User: The target is a DUF2267 domain-containing protein from unclassified Nitrospirota, with this sequence: MKYDDFAQFVKERTRFRSDEDANRAISSVIELLGQRISSSQAVDIAAALPPEVRPYLMQRVQTPEAEPFALEKFLSAVGERTGVDRAAAGEQARAVLSVVGEWLPREELRDTLAQLPNEMRGFFEWMKKAA
The starting antibody, numbered sequentially along each chain, is: VH: EVQLVESGGGLIQPGGSLRLSCVVSGFTIGRAIMSWIRQAPGKGLEWVSVIVPDDFTLYADSVKGRFTISRDSSQNTLYLQMNSLRAEDTAVYYCARKRGHFDAWGQGTLVTVSS VL: DIQMTQSPSPLSASVGDRVTITCQASQDIKNFLNWYQQKPGKAPKLLIHDANKLQAGVPSRFSGSGSGTDFTFTISSLQPEDIATYYCQQNYDVPTTFGGGTKVEIK

Computed backbone of the complex, before any changes:
């Protein structure tokens, strides 16, 4: 799977000012997802995603177990990393996580969702927007 | 139709080196998550290492720095290079494919580390 | 690392008996618990994944239940071909870890 295709699908779901901003949103959301799930799931998700984003998930395995955190904290962390407000952080998270949801095998997606708050599950099934 | 066949086991002295191979068929190894799992005689199962596509690797603490997992996608073959072998490395070594869980295993190859 | 404790070990039963094996994790692993069967001289075979999901081709007399830290594996009516050692495995964190095994024998 090629990163350019992944990034293109993300950019079709929400607008970015530049490719650099899109790349930063992708890496930020994926790294934060890794901190929210178990290390076994991080390995499985990394294998399904493009090579350019795998290190952000594999860092989860090298880091002590992270505390689960609520959606609000997830979105605040996205906004801090990408320099956008809460609403834009939500759009960026939905755009990235919905592409992740399309690219994961069904069983792997199910296992990932089992670890997340109910309010985050819809992010993986969020319908795409034309860019 | 999925098959995994390990080879390269044998008797080796402590401090020695050995390379295990696992030839797979029925799927393409380059896109798979592959692991080595070992079982000491009369004992339970212990995960050893995993390789993820694009050759990211992880190791159990007991083998870090001594073992190296790798693969050759053109030959559809997984490898485990074992250096500085110790008596406690004596085990049957299985290769396994992970698709969420270990759904395909080889029959194993025995490594015995003894004086 | 997450410790997995199985009981009983070993277990003796007669053909036709209901066999129950338990597995306890040292921390909450949600439902990320698998069960494997291993016959002497053979590789492990996956029977149940994610606590209660039967792998394709596995007879329905095998079942699993539980979540969190306490899990149960059941053979509803032991058959001669079910003589094996059974292992649980947590698939929640790296390193993935296995229980010590339960050898099921005929009385």
């Amino acid at each position: 799977m090629k990163y350019d295709d992944f990034a293109q699908f993300v950019k079709e779901r929400t607008r970015f000012r530049s490719d650099e901003d899109a790349n930063r949103a992708i890496s930020s959301v994926i790294e934060l997802l890794g901190q929210r799930i178990s290390s076994s799931q991080a390995v499985d998700i990394a294998a399904a995603l493009p090579p350019e984003v795998r290190p952000y998930l594999m860092q989860r395995v090298q880091t002590p177990e992270a505390e689960p955190f609520a959606l609000e904290k997830f979105l605040s962390a996205v906004g801090e990393r990408t320099g956008v407000d809460r609403a834009a952080a939500g759009e960026q998270a939905r755009a990235v996580l919905s592409v992740v949801g399309e690219w994961l095998p069904r069983e792997e997606l199910r296992d990932t969702l089992a670890q997340l708050p109910n309010e985050m599950r819809g992010f993986f099934e969020w319908m795409k927007k034309a860019a | 139709e999925v098959q995994l066949v390990e080879s390269g086991g044998g008797l080796i002295q402590p401090g020695g080196s050995l390379r295990l191979s696992c030839v797979v068929s029925g799927f393409t190894i380059g896109r798979a998550i592959m692991s080595w799992i070992r079982q000491a005689p009369g004992k339970g199962l212990e995960w050893v290492s995993v390789i993820v596509p694009d050759d990211f690797t992880l190791y159990a603490d007991s083998v870090k720095g001594r073992f190296t997992i790798s693969r050759d996608s053109s030959q559809n073959t997984l490898y485990l290079q074992m250096n500085s072998l110790r008596a406690e490395d004596t085990a049957v070594y299985y290769c396994a494919r992970k698709r969420g869980h270990f759904d395909a295993w080889g029959q194993g190859t025995l490594v015995t580390v003894s004086s | 690392d997450i410790q997995m404790t199985q009981s009983p070990s070993p277990l003796s039963a007669s053909v036709g008996d209901r066999v129950t094996i338990t597995c306890q994790a040292s921390q909450d692993i949600k439902n990320f618990l698998n069960w494997y069967q291993q016959k002497p001289g053979k590789a492990p075979k996956l029977l149940i994944h994610d606590a209660n999901k039967l792998q394709a081709g596995v007879p329905s007399r095998f079942s699993g239940s539980g979540s969190g830290t306490d899990f149960t594996f059941t053979i509803s009516s032991l058959q001669p071909e079910d003589i094996a050692t059974y292992y649980c495995q947590q698939n929640y964190d790296v390193p993935t870890t296995f229980g010590g095994g339960t050898k099921v024998e005929i009385k």
Structures and binding effects alike are calculated here; none has been measured. The first candidate makes one substitution in CDR-H2, VH Val52Ile. How does it compare with the starting sequence?

Reply: It is a better predicted binder, so it becomes the parent sequence. Val52 rests against the target's Ala47. Ile52 reaches Ala46 and Arg54 as well, while keeping Ala47. The likely reason is size: one extra carbon lets the side chain cover more of a largely nonpolar patch.

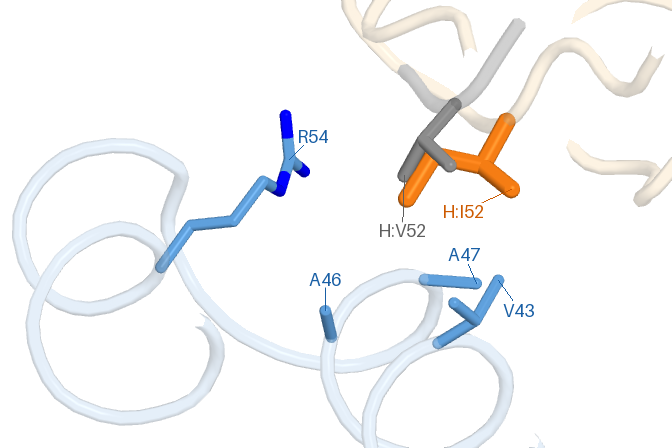
VH Val52Ile beside target residues Val43, Ala46, Ala47 and Arg54, with the old side chain gray, the new one orange and the target's residues blue. In every panel, a dashed line is a polar contact in that particular model; the text goes by what most predictions agree on, which may be fewer bonds.

User: Next is CDR-L1, with VL Phe32Lys alone. What happens when an aromatic ring is exchanged for a positive charge?

Reply: Predicted affinity stays about the same, so the parent sequence is unchanged. Phe32 lies against the target's Gln115. Lys32 gives up that packing and makes only light contact with Gln41, Asp111 and Gln115. The lost aromatic surface may be offset by having a positive charge near the acidic Asp111, though no salt bridge is modelled here.

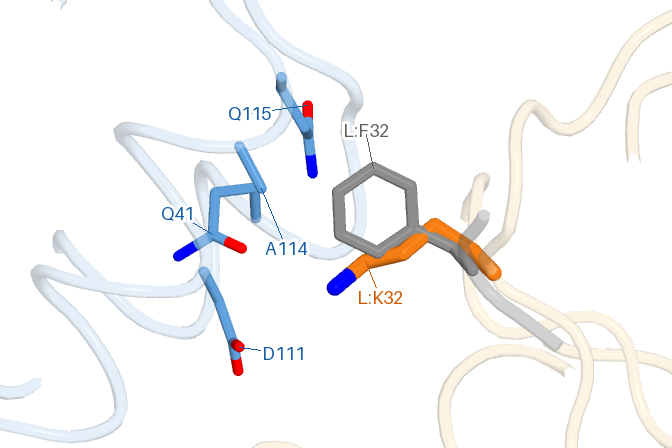
VL Phe32Lys near target residues Gln41, Asp111, Ala114 and Gln115.

User: The third candidate changes two neighbors in CDR-L3, VL Tyr92Ile/Asp93Phe. What is the effect?

Reply: This pair is expected to reduce affinity greatly, and it is dropped. The model no longer settles on a reliable placement for the antibody. In the parent sequence, Tyr92 packs against the target's Ser38 and its backbone hydrogen-bonds to Ser38 and Ser40. Asp93 hydrogen-bonds to Ser39 and forms a salt bridge with Arg60. Phe93 has no charge with which to answer Arg60, which probably hurts, but the two substitutions can't be judged separately.

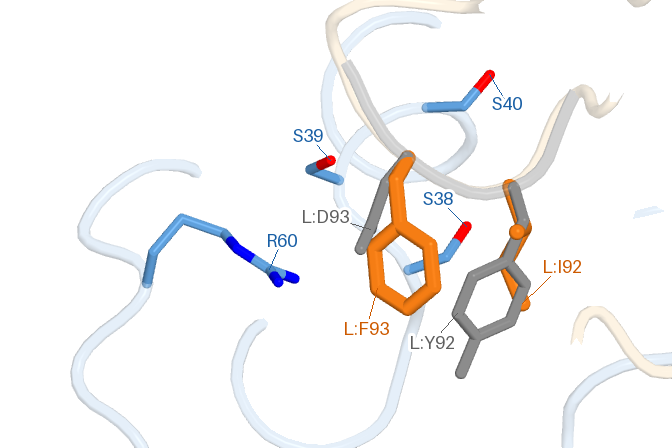
VL Tyr92Ile and Asp93Phe, laid onto the earlier design's pose, with target residues Ser38, Ser39, Ser40 and Arg60.

User: Now three at once: VH Ile52Leu with VL Asp50Tyr/Tyr92Val. Does the parent sequence gain from them?

Reply: No, it is a far poorer predicted binder, again without a dependable pose. Before the change, VH Ile52 covers the target's Ala46, Ala47 and Arg54, and VL Tyr92 sits on Ser38. VL Asp50 is near the target's Asp111, a pairing of like charges that Tyr50 would remove. Any relief there doesn't rescue the candidate. Losing the aromatic ring at VL 92 may contribute, but the trio hides each member's share.

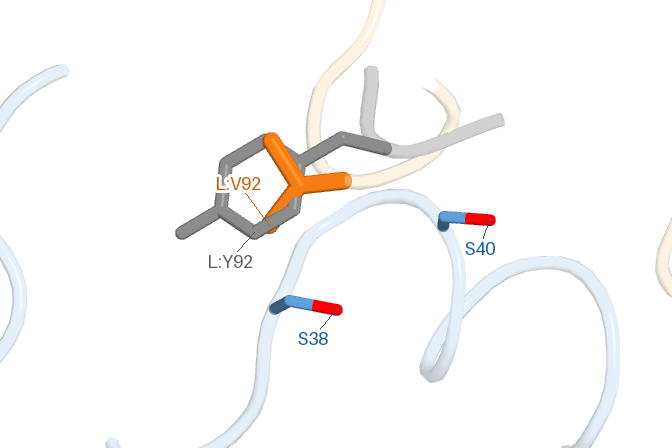
VL Tyr92Val with target residues Ser38 and Ser40.

User: The fifth candidate combines VH Phe56Leu with VL Phe32Lys/Asn91Asp. VL Phe32Lys has been seen alone; what about this set?

Reply: The set is expected to enhance affinity, and all three substitutions are carried forward. Leu56 keeps the contacts Phe56 had with the target's Arg54 and Met58. Lys32 now forms a salt bridge with Asp111, in place of Phe32's packing on Gln115. Asp91 keeps Asn91's hydrogen bonds to Ser40, though it brings a negative charge close to the target's Asp44.

Elsewhere, VH Ile52 and Leu58 gain contact with Met58, while VL Asp93 loses its salt bridge with Arg60. The new charge pairing at Asp111 is a plausible contributor, but the gain belongs to the combination.

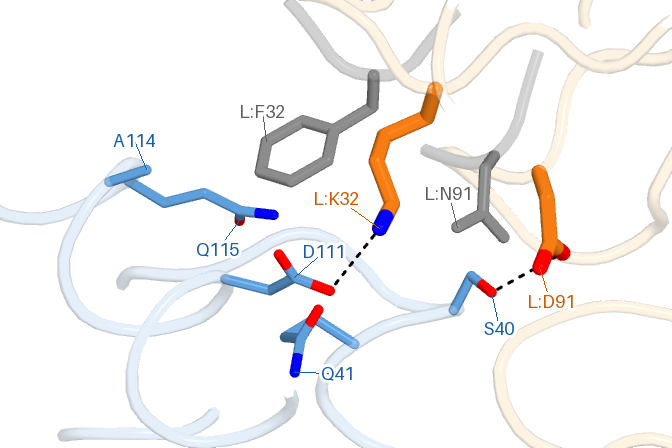
VL Phe32Lys and Asn91Asp with target residues Ser40, Gln41, Asp111, Ala114 and Gln115.

User: Next come VH Ile52Arg/Leu56Asp and VL Tyr92Glu, which put charge at three contact positions. How do they fare?

Reply: Much worse: the candidate is predicted to bind far more weakly, and its placement is unreliable. In the parent sequence, VH Ile52 covers the target's Ala46, Ala47 and Met58, VH Leu56 touches Arg54 and Met58, and VL Tyr92 packs on Ser38. Charged side chains probably suit the nonpolar parts of this surface badly. Which of the three does most damage is unknown.

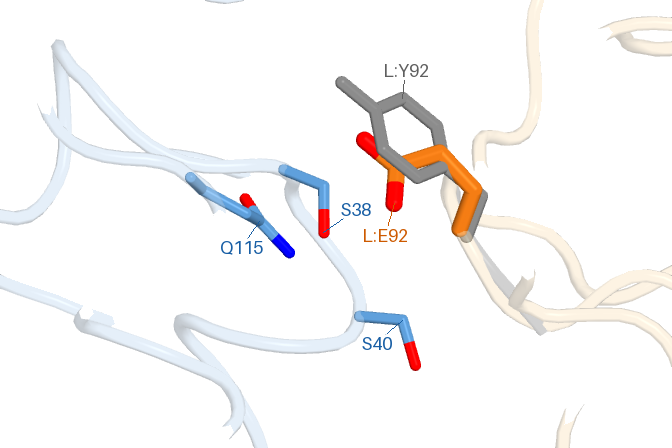
VL Tyr92Glu, laid onto the earlier design's pose, with target residues Ser38, Ser40 and Gln115.

User: A single substitution follows in CDR-L3, VL Asp93Glu. The charge is the same and the side chain is longer. Does that matter?

Reply: It appears to. Asp93Glu is a better predicted binder and joins the parent sequence. Asp93 hydrogen-bonds to the target's Ser39, both to its backbone and to its side chain. Glu93 keeps those bonds, adds packing on Ser38 and restores a salt bridge with Arg60. The extra length probably helps the acid serve both the serines and the arginine.

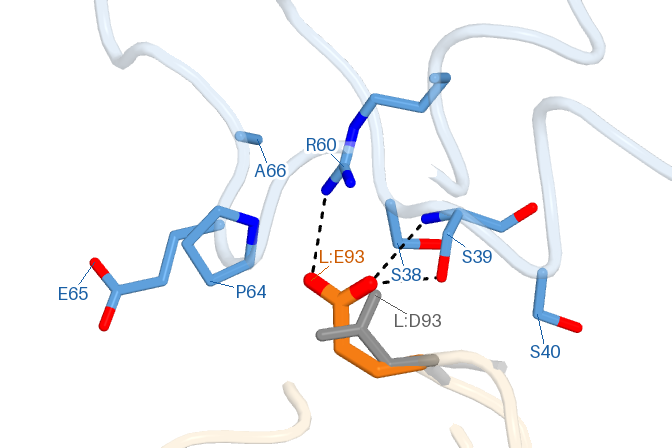
VL Asp93Glu with target residues Ser38, Ser39, Ser40, Arg60, Pro64, Glu65 and Ala66.

User: What about VH Ile52Leu together with VL Val94Leu, two swaps between nonpolar side chains?

Reply: Together they are expected to reduce affinity sharply, so neither is kept. VL Leu94 retains everything Val94 had: the backbone hydrogen bond to the target's Ser39, and packing on Ser39 and Val61. VH Leu52 differs more, trading Ala46, Ala47 and Met58 for Val43. VH Leu58 also loses Met58. The contacts point toward position 52, where the shape of the side chain may matter as much as its polarity, but the pair doesn't prove it.

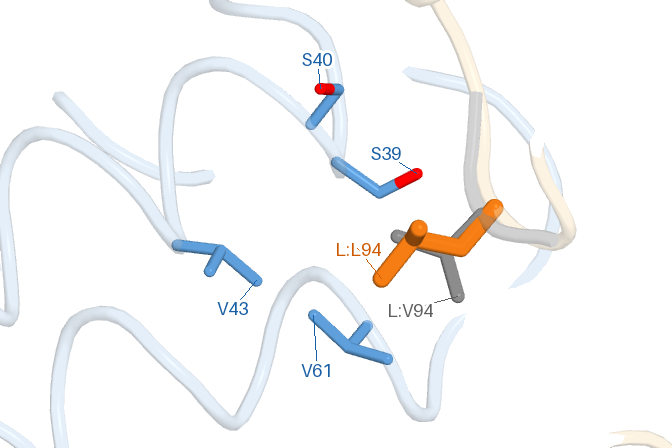
VL Val94Leu with target residues Ser39, Ser40, Val43 and Val61.

User: The ninth candidate stays within CDR-H2: VH Ile52Leu/Pro53Asp/Leu58Ile. What is its outcome?

Reply: It is a far poorer predicted binder. Leu52 touches the target's Val43 and Met58 and gains a backbone hydrogen bond to Arg54, but it loses both alanines. Pro53 had packed on Ala47 and made its own backbone bond to Arg54; Asp53 only grazes Pro51. Ile58 has slight contact with Val43 and Met58, where Leu58 was firmly against Met58 and Val61. The loss of nonpolar contact across the loop fits the decline, with no single substitution to blame.

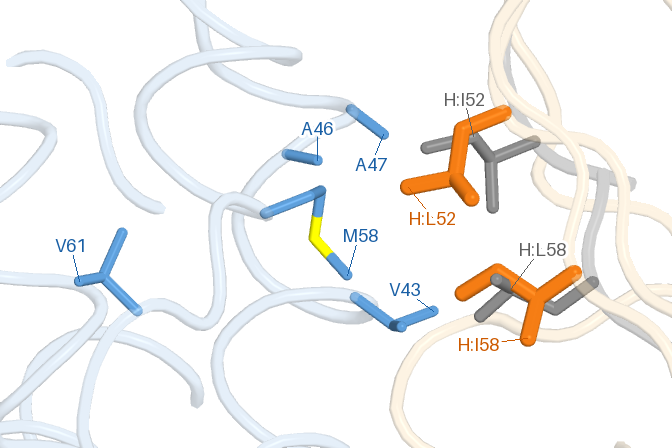
VH Ile52Leu and Leu58Ile with target residues Val43, Ala46, Ala47, Met58 and Val61.

User: Then VH Ile52Thr, on its own. How does a small polar side chain do at this position?

Reply: Badly, by prediction: this one substitution is enough to lower the expected affinity by a large margin. Ile52 packs on the target's Ala46, Ala47 and Met58, while Thr52 makes only faint contact with Val43 and Ala47. The neighbors suffer too. VH Pro53 loses its backbone hydrogen bond to Arg54, VH Leu58 loses Met58, and VL Glu93 loses its packing on Ser38. Thr is smaller and more polar than Ile, which probably explains the poorer fit to this patch.

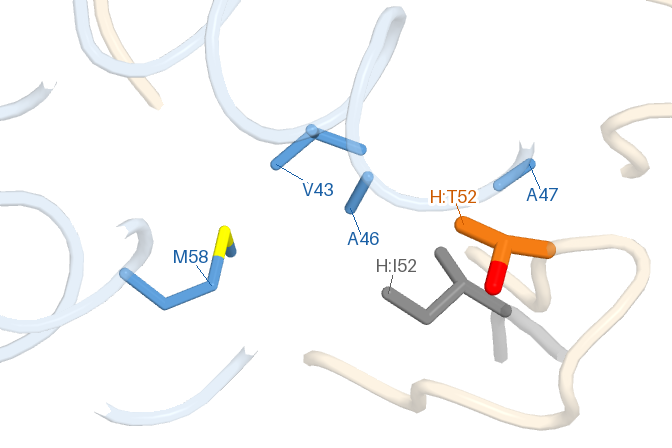
VH Ile52Thr with target residues Val43, Ala46, Ala47 and Met58.

User: Two other heavy-chain loops change next, with VH Ala32Ser in CDR-H1 and Gly100Arg in CDR-H3. What do they do?

Reply: The pair is a better predicted binder and becomes the parent sequence. Position 32 has no steady contact with the target before or after. Position 100 changes a great deal: Gly100 only brushes Asp44 and Glu108, whereas Arg100 packs on Glu107 and Glu108 and forms salt bridges with Glu107 and Asp111. It also lies near the target's Arg110, a like charge. A positive side chain among several acids is the likelier source of the gain, although Ser32 was not tested apart from it.

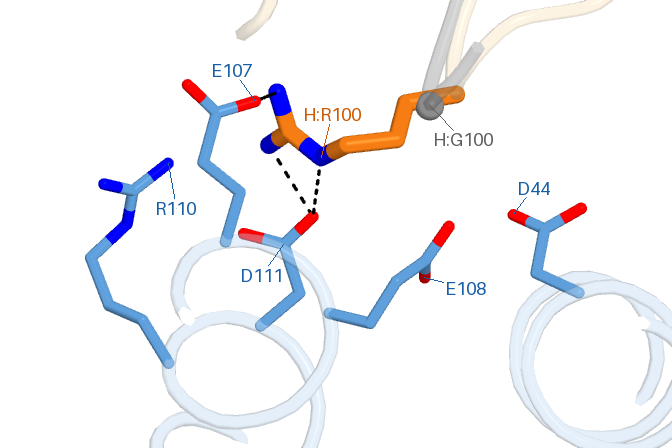
VH Gly100Arg with target residues Asp44, Glu107, Glu108, Arg110 and Asp111.

User: The twelfth candidate has VH Ile52Arg/Arg100Leu and VL Tyr92Thr. What is the prediction?

Reply: Affinity is expected to fall steeply, and the model finds no trustworthy pose. At stake are VH Ile52's contacts with the target's Ala46, Ala47 and Met58, VH Arg100's salt bridges with Glu107 and Asp111, and VL Tyr92's packing on Ser38. Leu100 cannot pair with acids, and Arg52 puts charge against a nonpolar patch. Either could plausibly hurt, but the result can't be divided among the three.

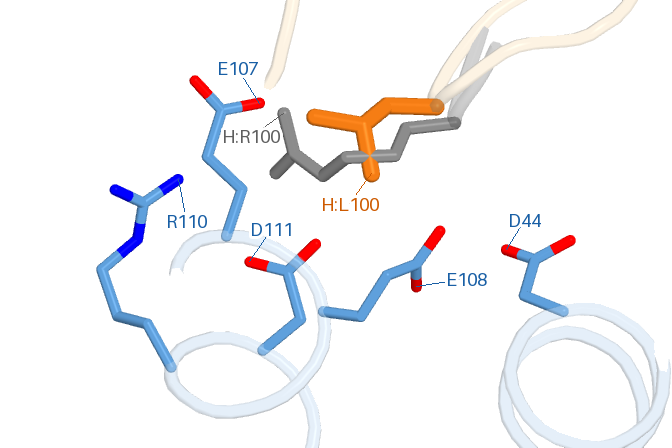
VH Arg100Leu, laid onto the earlier design's pose, with target residues Asp44, Glu107, Glu108, Arg110 and Asp111.

User: Three milder changes come next: VH Lys98Arg with VL Asn52Asp/Tyr92Phe. Do they shift the prediction?

Reply: Hardly at all; the candidate ranks level with the parent sequence, which stays in place. VH Arg98 keeps Lys98's salt bridge with the target's Asp44 but loses the hydrogen bond to Ser40. VL position 52 has no steady contact either way. VL Phe92 still packs on Ser38 and keeps its backbone hydrogen bonds to Ser38 and Ser40. VL Asp91 loses a hydrogen bond to Ser40, and VH Leu56 gains contact with Pro55. Keeping the charge at VH 98 and the aromatic ring at VL 92 may explain why so little changes.

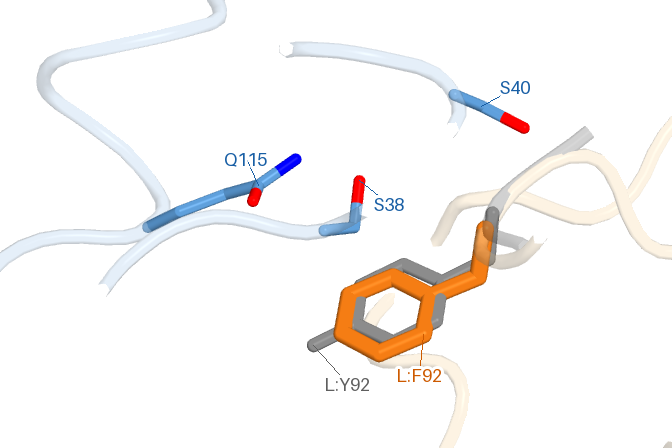
VL Tyr92Phe with target residues Ser38, Ser40 and Gln115.

User: And VH Leu56Asn with VL Val94Arg?

Reply: That is a far poorer predicted binder, and it is set aside. VH Leu56 packs on the target's Arg54 and Met58; Asn56 makes only slight contact with them. VL Arg94 keeps the backbone hydrogen bond to Ser39 and packs on Ser39, Ser40 and Val43, but loses Val61. Both substitutions replace a nonpolar side chain with a polar or charged one, a likely disadvantage beside Met58 and Val61. Their separate effects remain unknown.

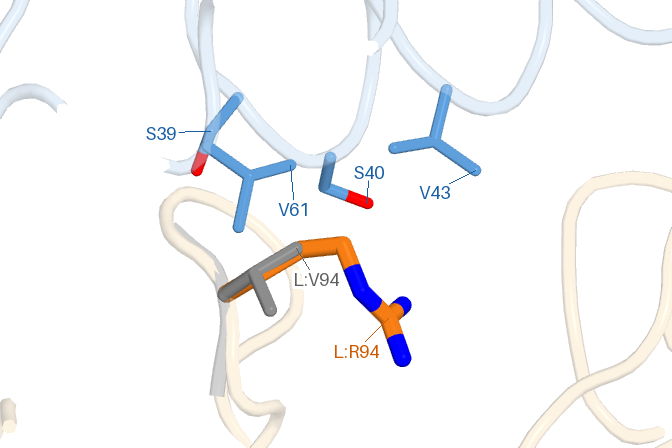
VL Val94Arg with target residues Ser39, Ser40, Val43 and Val61.

User: VH Pro53Asn is tested by itself. What becomes of the parent sequence with that proline gone?

Reply: It is expected to lose affinity, plainly though less drastically than with Ile52Thr. Pro53 packs on the target's Ala47, and its backbone hydrogen-bonds to Arg54. Asn53 merely skims both residues. Around it, VH Ile52 shifts contact from Met58 to Val43, VH Leu58 also loses Met58, and VH Asp54 loses Pro51. A polar side chain is probably a weaker match for Ala47 than proline.

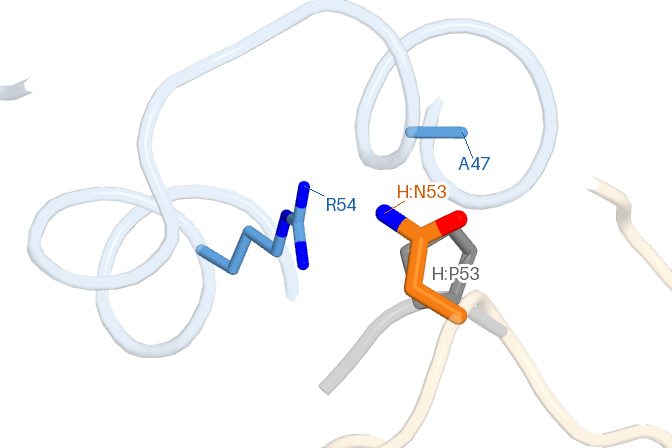
VH Pro53Asn with target residues Ala47 and Arg54.

User: One more set in CDR-H2: VH Ile52Val/Asp54Asn/Leu56Arg. How does it compare?

Reply: It is predicted to bind much more weakly, so the parent sequence stands. Val52 keeps the target's Ala47 and Met58 but loses Ala46. Asp54 has a salt bridge with the target's Arg54; Asn54 can only pack on Arg54 and Pro51. Arg56 touches Pro55 and Met58 but no longer Arg54. Losing a negative charge and adding a positive one near Arg54 probably works against the candidate, though the three effects are not separated.

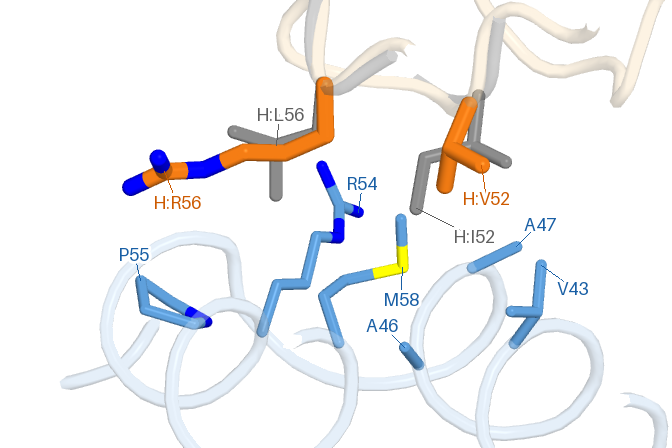
VH Ile52Val and Leu56Arg with target residues Val43, Ala46, Ala47, Arg54, Pro55 and Met58.

User: That was the last candidate. Which sequence comes out on top?

Reply: The one formed when VH Ala32Ser/Gly100Arg was accepted. It also carries VH Val52Ile and Phe56Leu, and VL Phe32Lys, Asn91Asp and Asp93Glu. It is predicted to bind far better than the starting sequence: VH: EVQLVESGGGLIQPGGSLRLSCVVSGFTIGRSIMSWIRQAPGKGLEWVSVIIPDDLTLYADSVKGRFTISRDSSQNTLYLQMNSLRAEDTAVYYCARKRRHFDAWGQGTLVTVSS VL: DIQMTQSPSPLSASVGDRVTITCQASQDIKNKLNWYQQKPGKAPKLLIHDANKLQAGVPSRFSGSGSGTDFTFTISSLQPEDIATYYCQQDYEVPTTFGGGTKVEIK

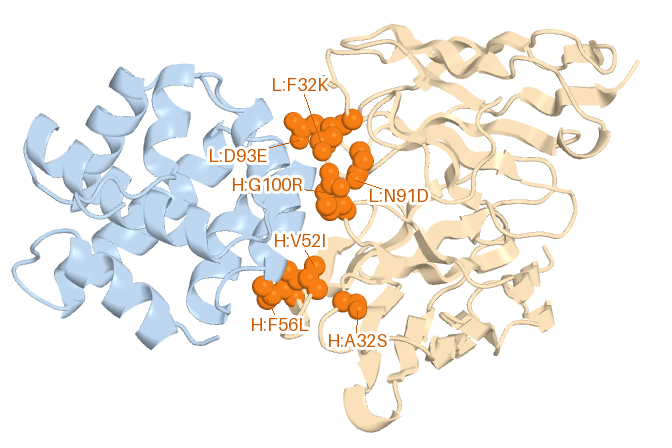
The whole final complex, with the target pale blue, the antibody pale orange and the side chains that differ from the start as orange spheres.

User: So what does this target want from a binder?

Reply: The predictions favor a nonpolar CDR-H2 flanked by well-placed charges. VH 52 is the most sensitive position tested. Ile is preferred over Val and strongly over Thr, each tested alone, and every set containing Leu or Arg there does far worse. VH 53 favors Pro over Asn. Leu suits VH 56 and 58, against the target's Met58, with Phe also workable at 56; the sets that put Asp, Asn or Arg at 56 all fare badly.

The charges should oppose the target's own. Near Glu107 and Asp111, Arg at VH 100 and Lys at VL 32 look favorable, though Lys32 alone changes little. A positive residue at VH 98 suits Asp44. An acid at VH 54 faces Arg54, and at VL 93 Glu is favored over Asp for reaching Arg60 while holding Ser39.

At VL 92, keep an aromatic side chain beside Ser38: Tyr and Phe are both compatible with good predictions, while every set with Ile, Val, Glu or Thr there fails to give a reliable pose. At VL 94, Val is the safe choice, since Leu and Arg appear only in poor combinations. Above all, avoid polar or charged side chains against Ala46, Ala47 and Met58, and avoid trading away the charges that meet Glu107, Asp111 and Arg60.